Side-chain swaps in a nanobody against a Xanthomonadales monooxygenase

The target was an antibiotic biosynthesis monooxygenase from Xanthomonadales.

Target sequence: MSAGDAGIGLVVLYRWRLRPGAEDAFVQAWREITETLLRHGSFGSRLHRGDDGLWYGYAQWPDAATRAAATAAGAVDPALFARMSACIEASFPEIALAPVADLLRLPHNPTPG

Starting nanobody, numbered sequentially along the chain: QVQLVESGGGSVQAGGSLRLSCAASGQTLKIKVVGWFRQAPGKEREGVAALPYIFSFAYYADSVKGRFTVSLDNAKNTVYLQMNSLKPEDTALYYCAASDRFYKGVFDPGNYDYWGQGTQVTVSA

The predicted pose of the binder on its target:
Amino acid sequence: MSAGDAGIGLVVLYRWRLRPGAEDAFVQAWREITETLLRHGSFGSRLHRGDDGLWYGYAQWPDAATRAAATAAGAVDPALFARMSACIEASFPEIALAPVADLLRLPHNPTPG
Amino acid sequence: QVQLVESGGGSVQAGGSLRLSCAASGQTLKIKVVGWFRQAPGKEREGVAALPYIFSFAYYADSVKGRFTVSLDNAKNTVYLQMNSLKPEDTALYYCAASDRFYKGVFDPGNYDYWGQGTQVTVSA
């Protein structure tokens, strides 16, 4: 596996205000979208509930070209976006982030059970 | 309310490129999807591309896949349609449209509430 395959060249930050009571349905739709995108070159994403009342998605890609190819392929069924959209009161502009430095450590993850 | 203004149309030879712009104003935070449609003389309006705002993941009609690209400039509230490798059959009046609801029929004009005035694209052989 080449060194280029390990690199994160693009991060996308999403921000949403959800309709009250739609949180579980939103998480399910987001999960299905993320699983689809993982099959199309995404490095995955994390979903967060902010203390400001918004929900935040942090998505990682190897580069903008890989993300563009997934969109051009139409990888995500429009019905799934419709399910996600039904949970959203407001969507704020996504922010594309170029990684500059990366000092993250994964925590020690003992297997439960 | 949302207002949409297209620009960037014009005449090019086959094989050429154009970039259309759709500037949105008004209550833009409620937009869930922007679509590009086109109508050639004597034909029905057809969907070309669609960009959900909730998760910017574009859809394309089969006839334009690989040649057209939609993108969003959030700072300018402007959606672009980059059209490459243009063919005479791409000649049409191009419209942008927006909706505050996302329906699975992204190319159905009936699913869009706000429409621009259109911009002409002419591709000569």

Every structure here, and every verdict on whether binding rose, fell or held, came from computation rather than measurement.

The first step was I54→T/Y103→I. In the nanobody's CDR2, I54 lay against the target's F81, M84, S85 and I88 and made a backbone hydrogen bond to W16, while Y103 in CDR3 only grazed the target's A82. The predicted effect was strongly negative. No reliable binding position emerged, perhaps because the smaller, polar threonine suited that greasy patch poorly.

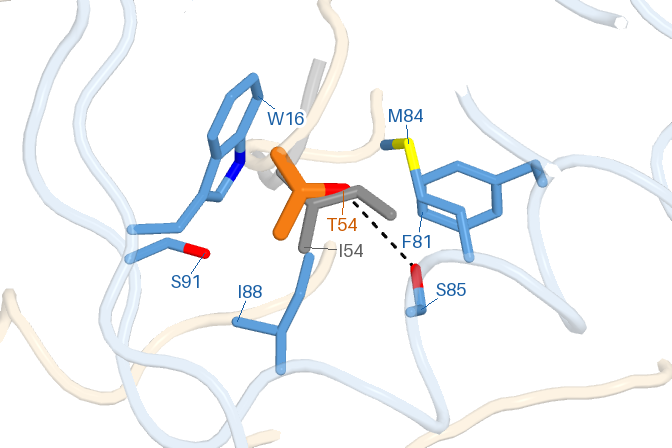
I54→T near target W16, F81, M84 and I88, with the old side chain in gray, the new one in orange and target residues in blue. In every panel, a dashed line is a polar contact in that particular model; the text goes by what most predictions agree on, which may be fewer bonds.

Next came P52→K/F102→W. P52 in CDR2 brushed the target's F81, and F102 in CDR3 rested on its P78, F81 and A82. This had a large negative effect on predicted binding, and the placement became uncertain. A charge beside F81 or an oversized ring against the helix could have been responsible.

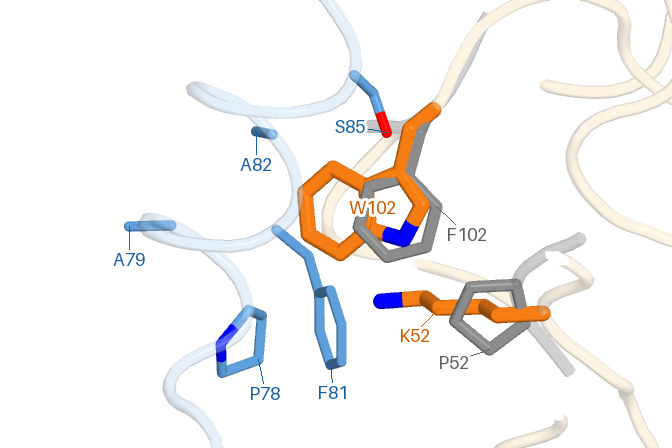
P52→K/F102→W with target P78, F81 and A82.

Step three combined L29→D/F57→L. L29 in CDR1 leaned on the target's F92, while F57 in CDR2 reached its L37, A70, T71, G74, A75, V76 and F81. The predicted effect was negative. D29 found no lasting partner and L57 kept only T71 and F81, so both swaps seemed to give up nonpolar contact.

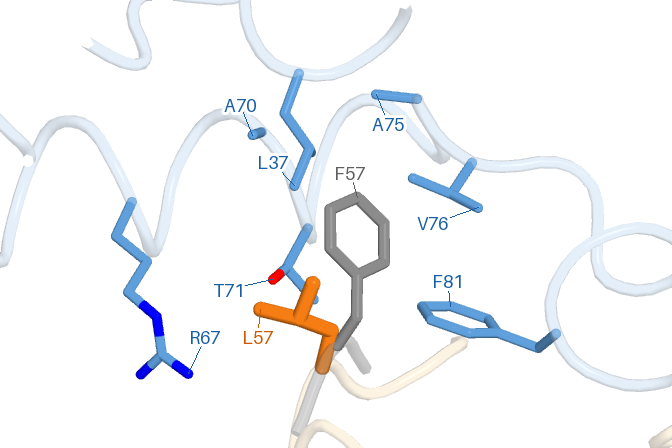
F57→L among target L37, T71, V76 and F81.

I54→T/Y59→R changed I54, in its hydrophobic patch, along with CDR2's Y59, which lay on the target's P78 and F81 and hydrogen-bonded to the V76 backbone. The prediction was sharply negative, with no dependable complex. Both swaps put more polar groups against nonpolar surface, a plausible cost.

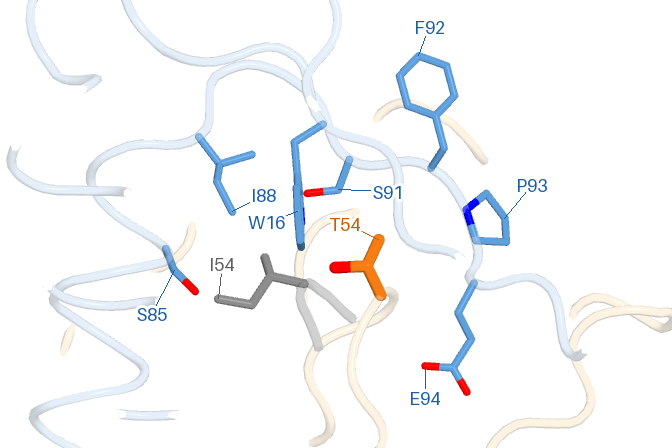
I54→T beside target W16, S85, I88 and S91.

In K32→L/D100→K, the CDR1 lysine had touched the target's I88 and hydrogen-bonded to its backbone, while D100 in CDR3 had no regular partner. The predicted effect was neutral, and the starting sequence remained the working design. L32 settled on the target's S85 and K100 stayed unengaged. The binder's F102 gained a backbone hydrogen bond to S85 as its F57 lost V76, so gains and losses may have cancelled.

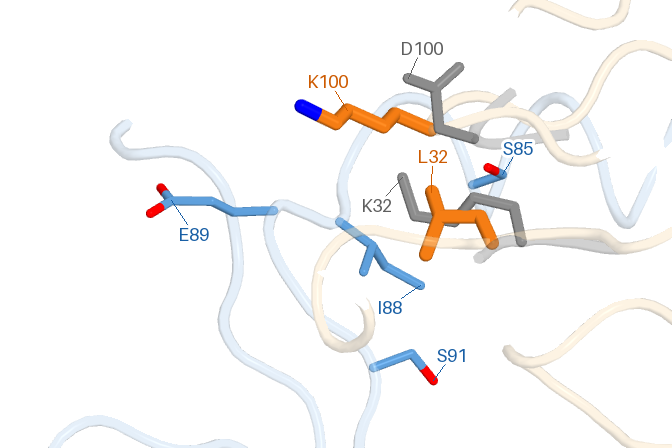
K32→L/D100→K with target S85, I88 and E89.

F55→V/F57→T replaced two CDR2 rings. F55 sat among the target's Y14, I33, L37 and F81, and F57 spread from L37 across to V76. The computed effect was heavily negative. The nanobody could not be placed with confidence, probably because short, branched side chains could not fill the space the rings had occupied.

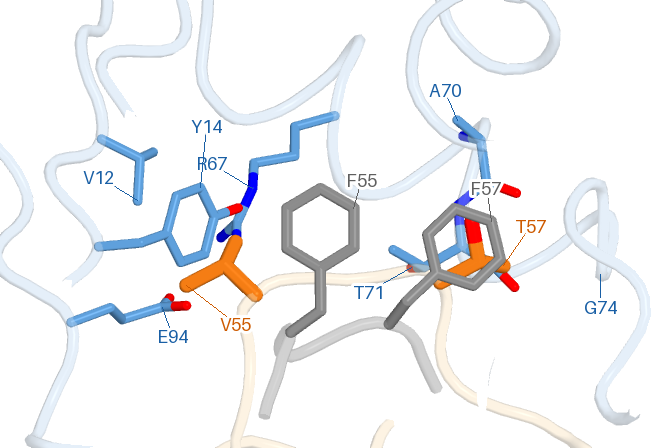
F55→V/F57→T laid onto the earlier design's pose, near target Y14, R67, A70 and T71.

Y59→S/F102→S followed, changing two residues that both covered the target's P78 and F81. Its predicted effect was very negative, and no convincing arrangement was found. Serine offers little surface, so that end of the target helix was probably left bare.

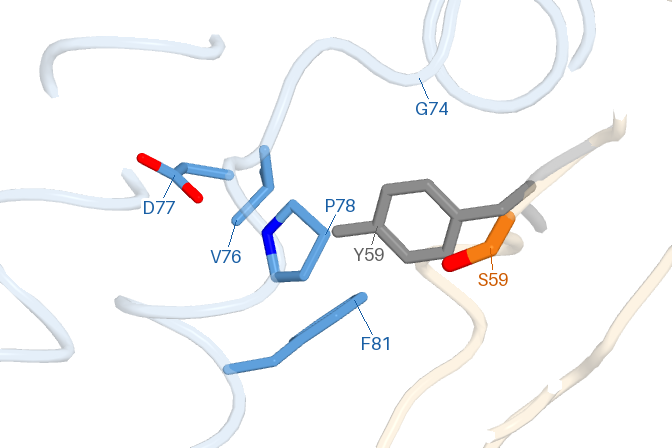
Y59→S beside target V76, P78 and F81.

Step eight, K32→V/F55→L, altered the lysine at the target's I88 and the ring between its Y14, I33, L37 and F81. The prediction came out negative. V32 merely skimmed S85, while L55 kept Y14, I33 and F81 and traded L37 for M84. The binder's F57 picked up the target's W61. Leucine may have filled the pocket less well than a ring, though the lysine's hydrogen bond was gone too.

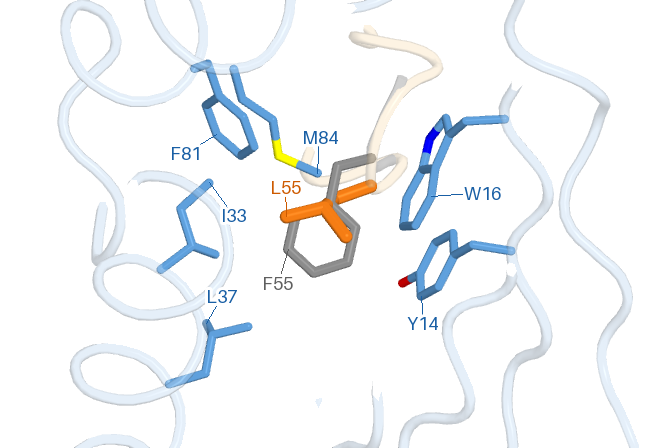
F55→L among target Y14, I33, L37, F81 and M84.

L29→F/F57→Y enlarged the leucine on the target's F92 and added a hydroxyl to the ring beside its G74, A75 and V76. The effect on predicted binding was negative. F29 left F92 and only grazed A90 and S91. Y57 hydrogen-bonded to the backbone of G74, A75 and V76 but stopped touching A70, and the binder's P52 and F55 gained packing on target F81 and W30, respectively. The new bonds evidently did not guarantee a gain, and the loss of F92 may have outweighed them.

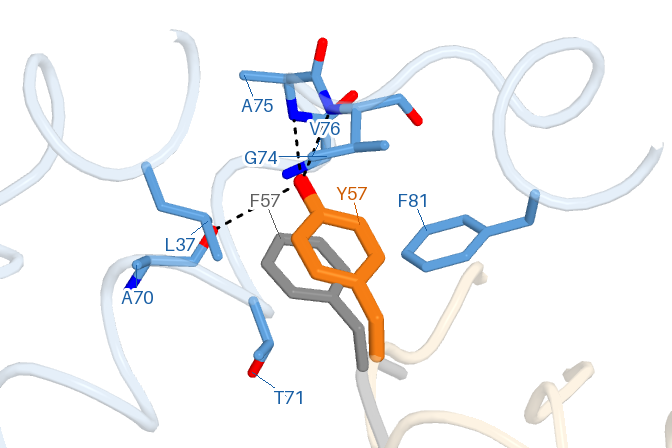
F57→Y near target T71, G74, A75 and V76.

Then came F55→Y/Y59→G, at the ring next to the target's Y14 and I33 and the tyrosine on its P78 and F81. A large negative effect was predicted, without a trustworthy pose. Glycine removed an entire contacting side chain, which could have masked anything the new hydroxyl at 55 did.

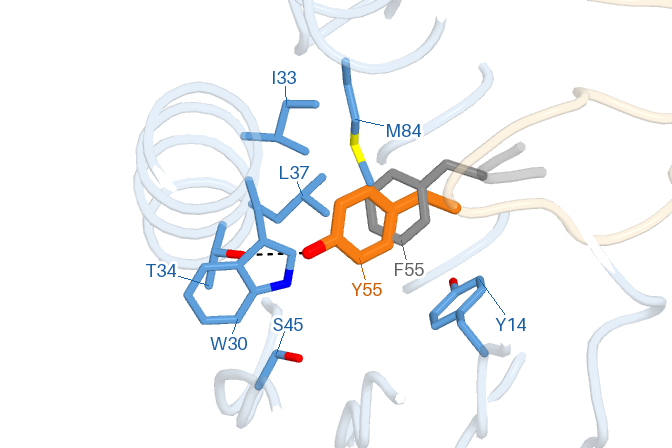
F55→Y among target Y14, W30, I33 and L37.

I54→V/Y59→L trimmed the isoleucine on the target's M84 and I88 and replaced the tyrosine bonded to its V76. The predicted effect was again strongly negative, and the binding mode was unresolved. Both new residues were hydrophobic, suggesting that size and shape mattered as well as greasiness.

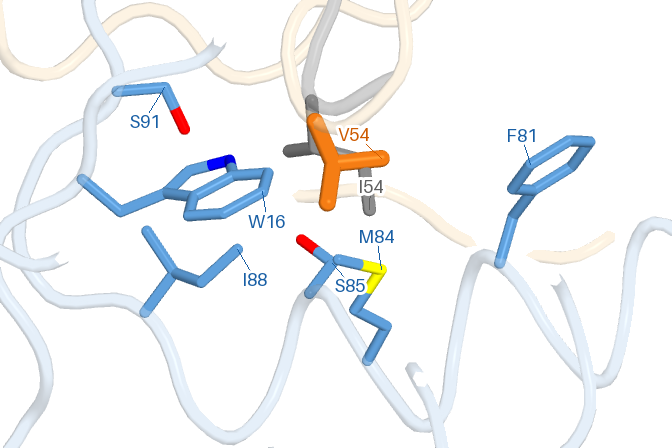
I54→V beside target W16, F81, M84 and I88.

Step twelve was S56→R/F57→Q. S56 in CDR2 hydrogen-bonded to the target's E94 and, through its backbone, to R67, while F57 covered the patch around T71. The calculation gave a severely negative effect and no credible complex. Arginine may have been crowded or repelled near R67, and glutamine was probably a poor substitute for a nonpolar ring.

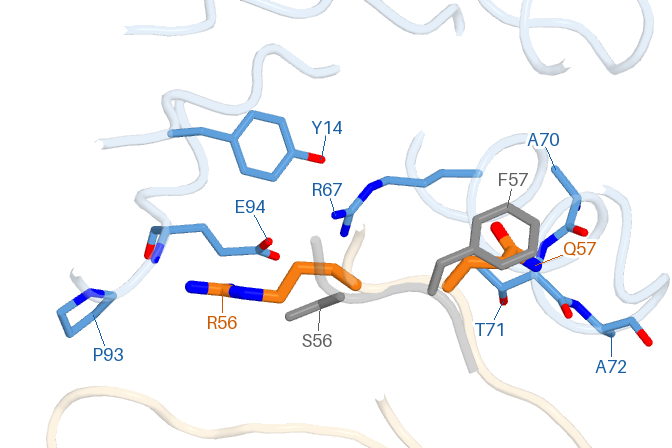
S56→R/F57→Q laid onto the earlier design's pose, near target R67, T71 and E94.

F57→L/Y59→T changed both rings that met the target's V76 and F81. Predicted binding took a steep negative turn, and no firm placement was found. L57 had kept a pose in step three, so the further loss of the binder's Y59 likely deepened the damage.

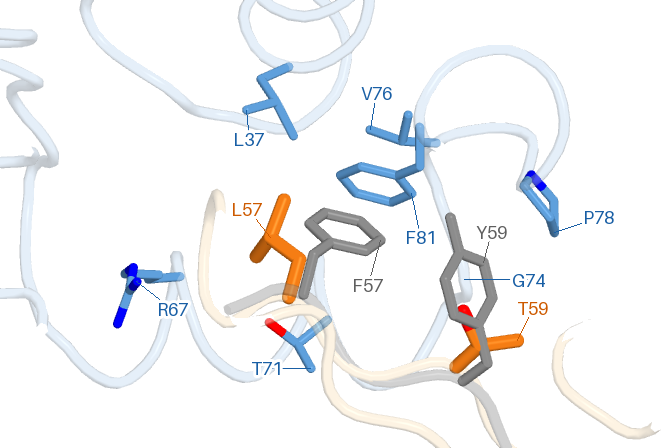
F57→L/Y59→T with target T71, V76, P78 and F81.

Y59→F/Y103→P removed the hydroxyl from the tyrosine bonded to the target's V76 and put proline where Y103 brushed its A82. The predicted effect was negative. F59 still covered P78 and F81 without the hydrogen bond, and P103 still brushed A82. Elsewhere, the binder's F55 traded target L37 for W30, its K104 left P78, and its framework residue N74 lost a bond to the E94 backbone. Either the missing hydroxyl or a stiffened CDR3 could have been the cause.

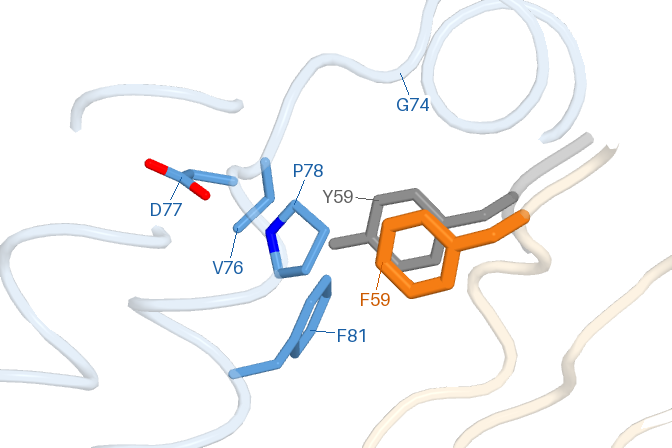
Y59→F beside target V76, P78 and F81.

A58→L/Y59→F paired the same swap, at the residue bonded to the target's V76, with one at a CDR2 alanine that grazed its T71. Here too the prediction was negative. L58 added no real contact, and F59 kept its packing but not the bond. That shared loss suggested the hydroxyl was useful, though it was never removed alone.

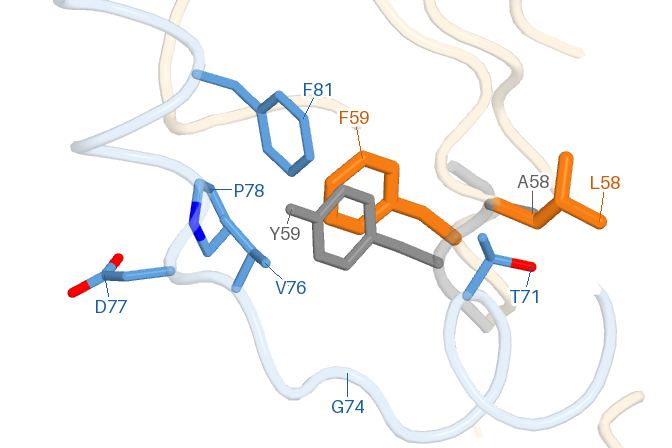
A58→L/Y59→F with target T71, V76, P78 and F81.

Step sixteen was P52→F/F55→Y. The proline had only skimmed the target's F81, and F55 sat against its Y14, I33, L37 and F81. The predicted effect was positive, and this became the working design. F52 packed against P78 and F81. Y55 kept the old contacts, added W16, and hydrogen-bonded to W30 and, through its backbone, to R67. The binder's K32 gained target S85, while its I54 and N74 lost hydrogen bonds and F102 left P78. Fuller packing and a satisfied hydroxyl could both have helped. The contrast with step ten suggested that Y55 depended on its neighbours at 52 and 59.

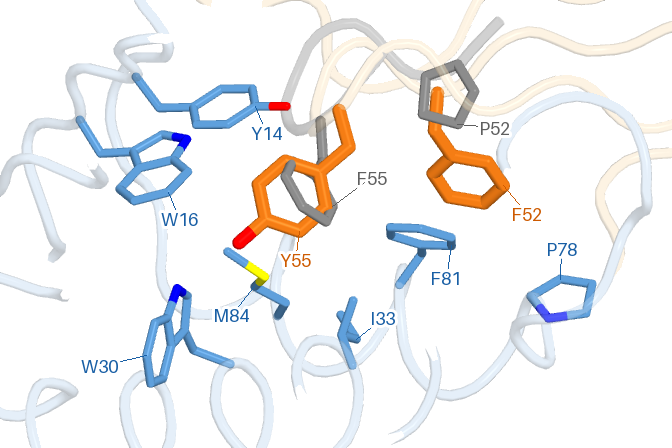
P52→F/F55→Y with target Y14, W16, W30, P78 and F81.

On this background came L29→D/Y55→F. L29 now made a backbone hydrogen bond with the target's S91 besides touching F92, and Y55 was bonded to its W30. The computed effect was negative. D29 only brushed A90 and S91. F55 lost the W30 bond along with L37 and F81 but gained M84, and the binder's I54 left target S85. This fitted a preference for tyrosine at 55, although D29 had also been part of an earlier decline.

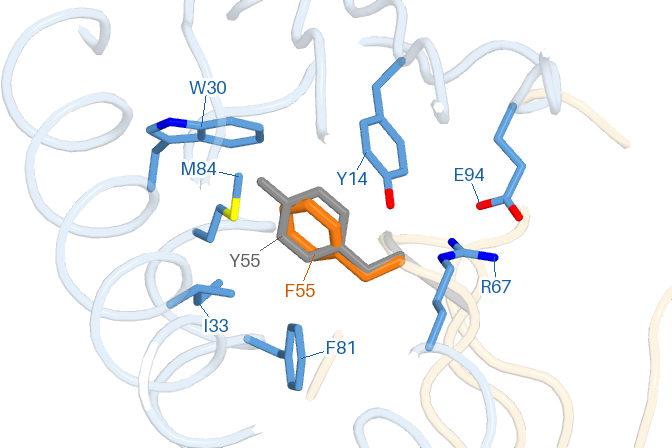
Y55→F among target Y14, W30, I33, F81 and M84.

L29→H/I54→N made polar replacements for the leucine on the target's F92 and the isoleucine on its F81, M84, S85 and I88. A negative effect was predicted. H29 made no lasting contact, N54 exchanged its packing for hydrogen bonds to W16 and S91, and the binder's Y59 slipped off F81. Those bonds apparently could not repay the lost hydrophobic contact.

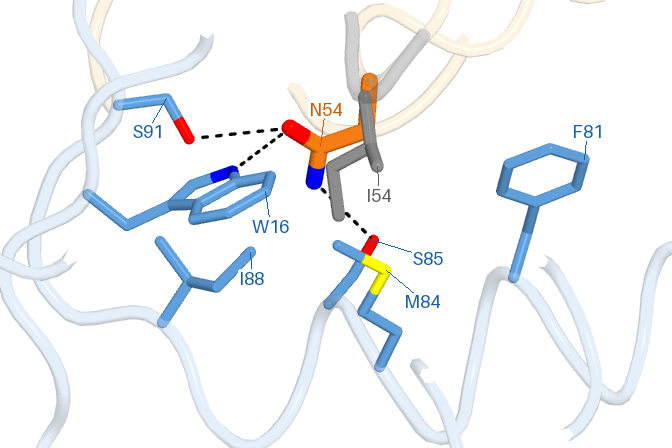
I54→N near target W16, M84, I88 and S91.

Step nineteen was K32→L/K104→E. K32 touched the target's S85 and I88 and bonded to the I88 backbone, but sat near the positively charged R19. K104 in CDR3 by now had no steady partner. The predicted effect was positive, and both swaps entered the working design. L32 kept S85 and I88, and E104 packed on P78 and A79 despite the like charge of target D77. The binder's R101 gained target A86, its F52 left P78, and its I54 shifted from F81 and S85 to W16 and S91. Relief of repulsion from R19 may have helped, but L32 had brought no net gain in step five, so E104 or the new background may also have mattered.

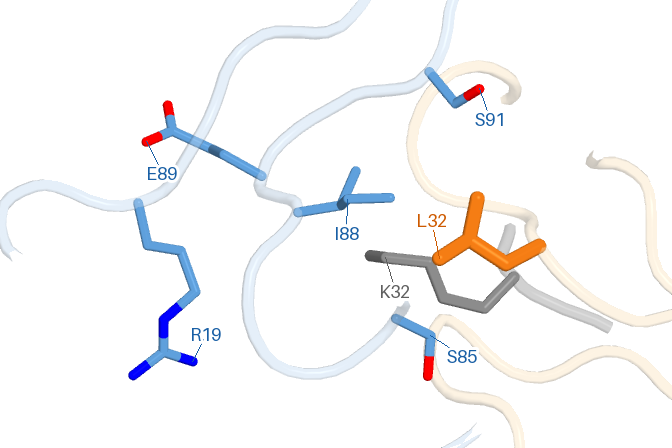
K32→L beside target R19, S85 and I88.

That design was the best overall. It carried K32→L/P52→F/F55→Y/K104→E, had a confidently modelled interface, and was predicted to bind far better than the start.

Final sequence: QVQLVESGGGSVQAGGSLRLSCAASGQTLKILVVGWFRQAPGKEREGVAALFYIYSFAYYADSVKGRFTVSLDNAKNTVYLQMNSLKPEDTALYYCAASDRFYEGVFDPGNYDYWGQGTQVTVSA

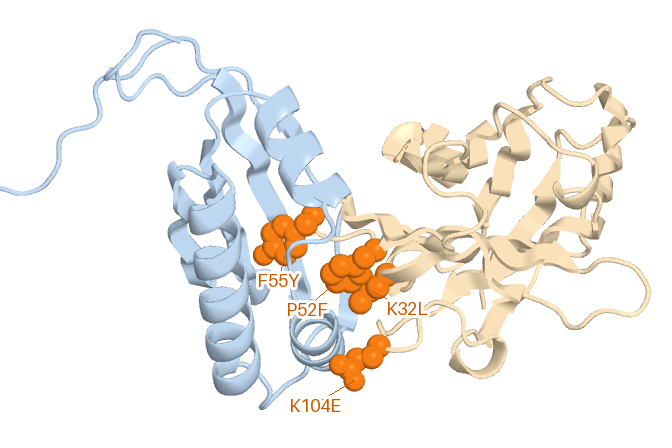
The final complex, with the target in pale blue, the nanobody in pale orange and the side chains that differ from the start as orange spheres.

The predictions favored a binder that surrounds the target's F81 with aromatic rings, here F52, Y55, F57, Y59 and F102. Tyrosine was preferred at 55, in the pocket of target Y14, I33 and L37, and at 59, although the hydrogen bonds these two made earlier were not evident in the final model. Phenylalanine suited 57, against target L37, T71 and V76, and 102, against P78 and A82. Aliphatic side chains completed the interface: L29 on target F92, I54 on W16 and M84, and L32 on S85 and I88. At the edge, E104 was accommodated over target P78 and A79.

The predictions disfavored shrinking the central rings, replacing L29 or I54, putting long positive side chains at 52, 56 or 59, and trading hydrophobic packing for hydrogen bonds. Because the swaps always came in pairs, these preferences are inferences from the overall pattern.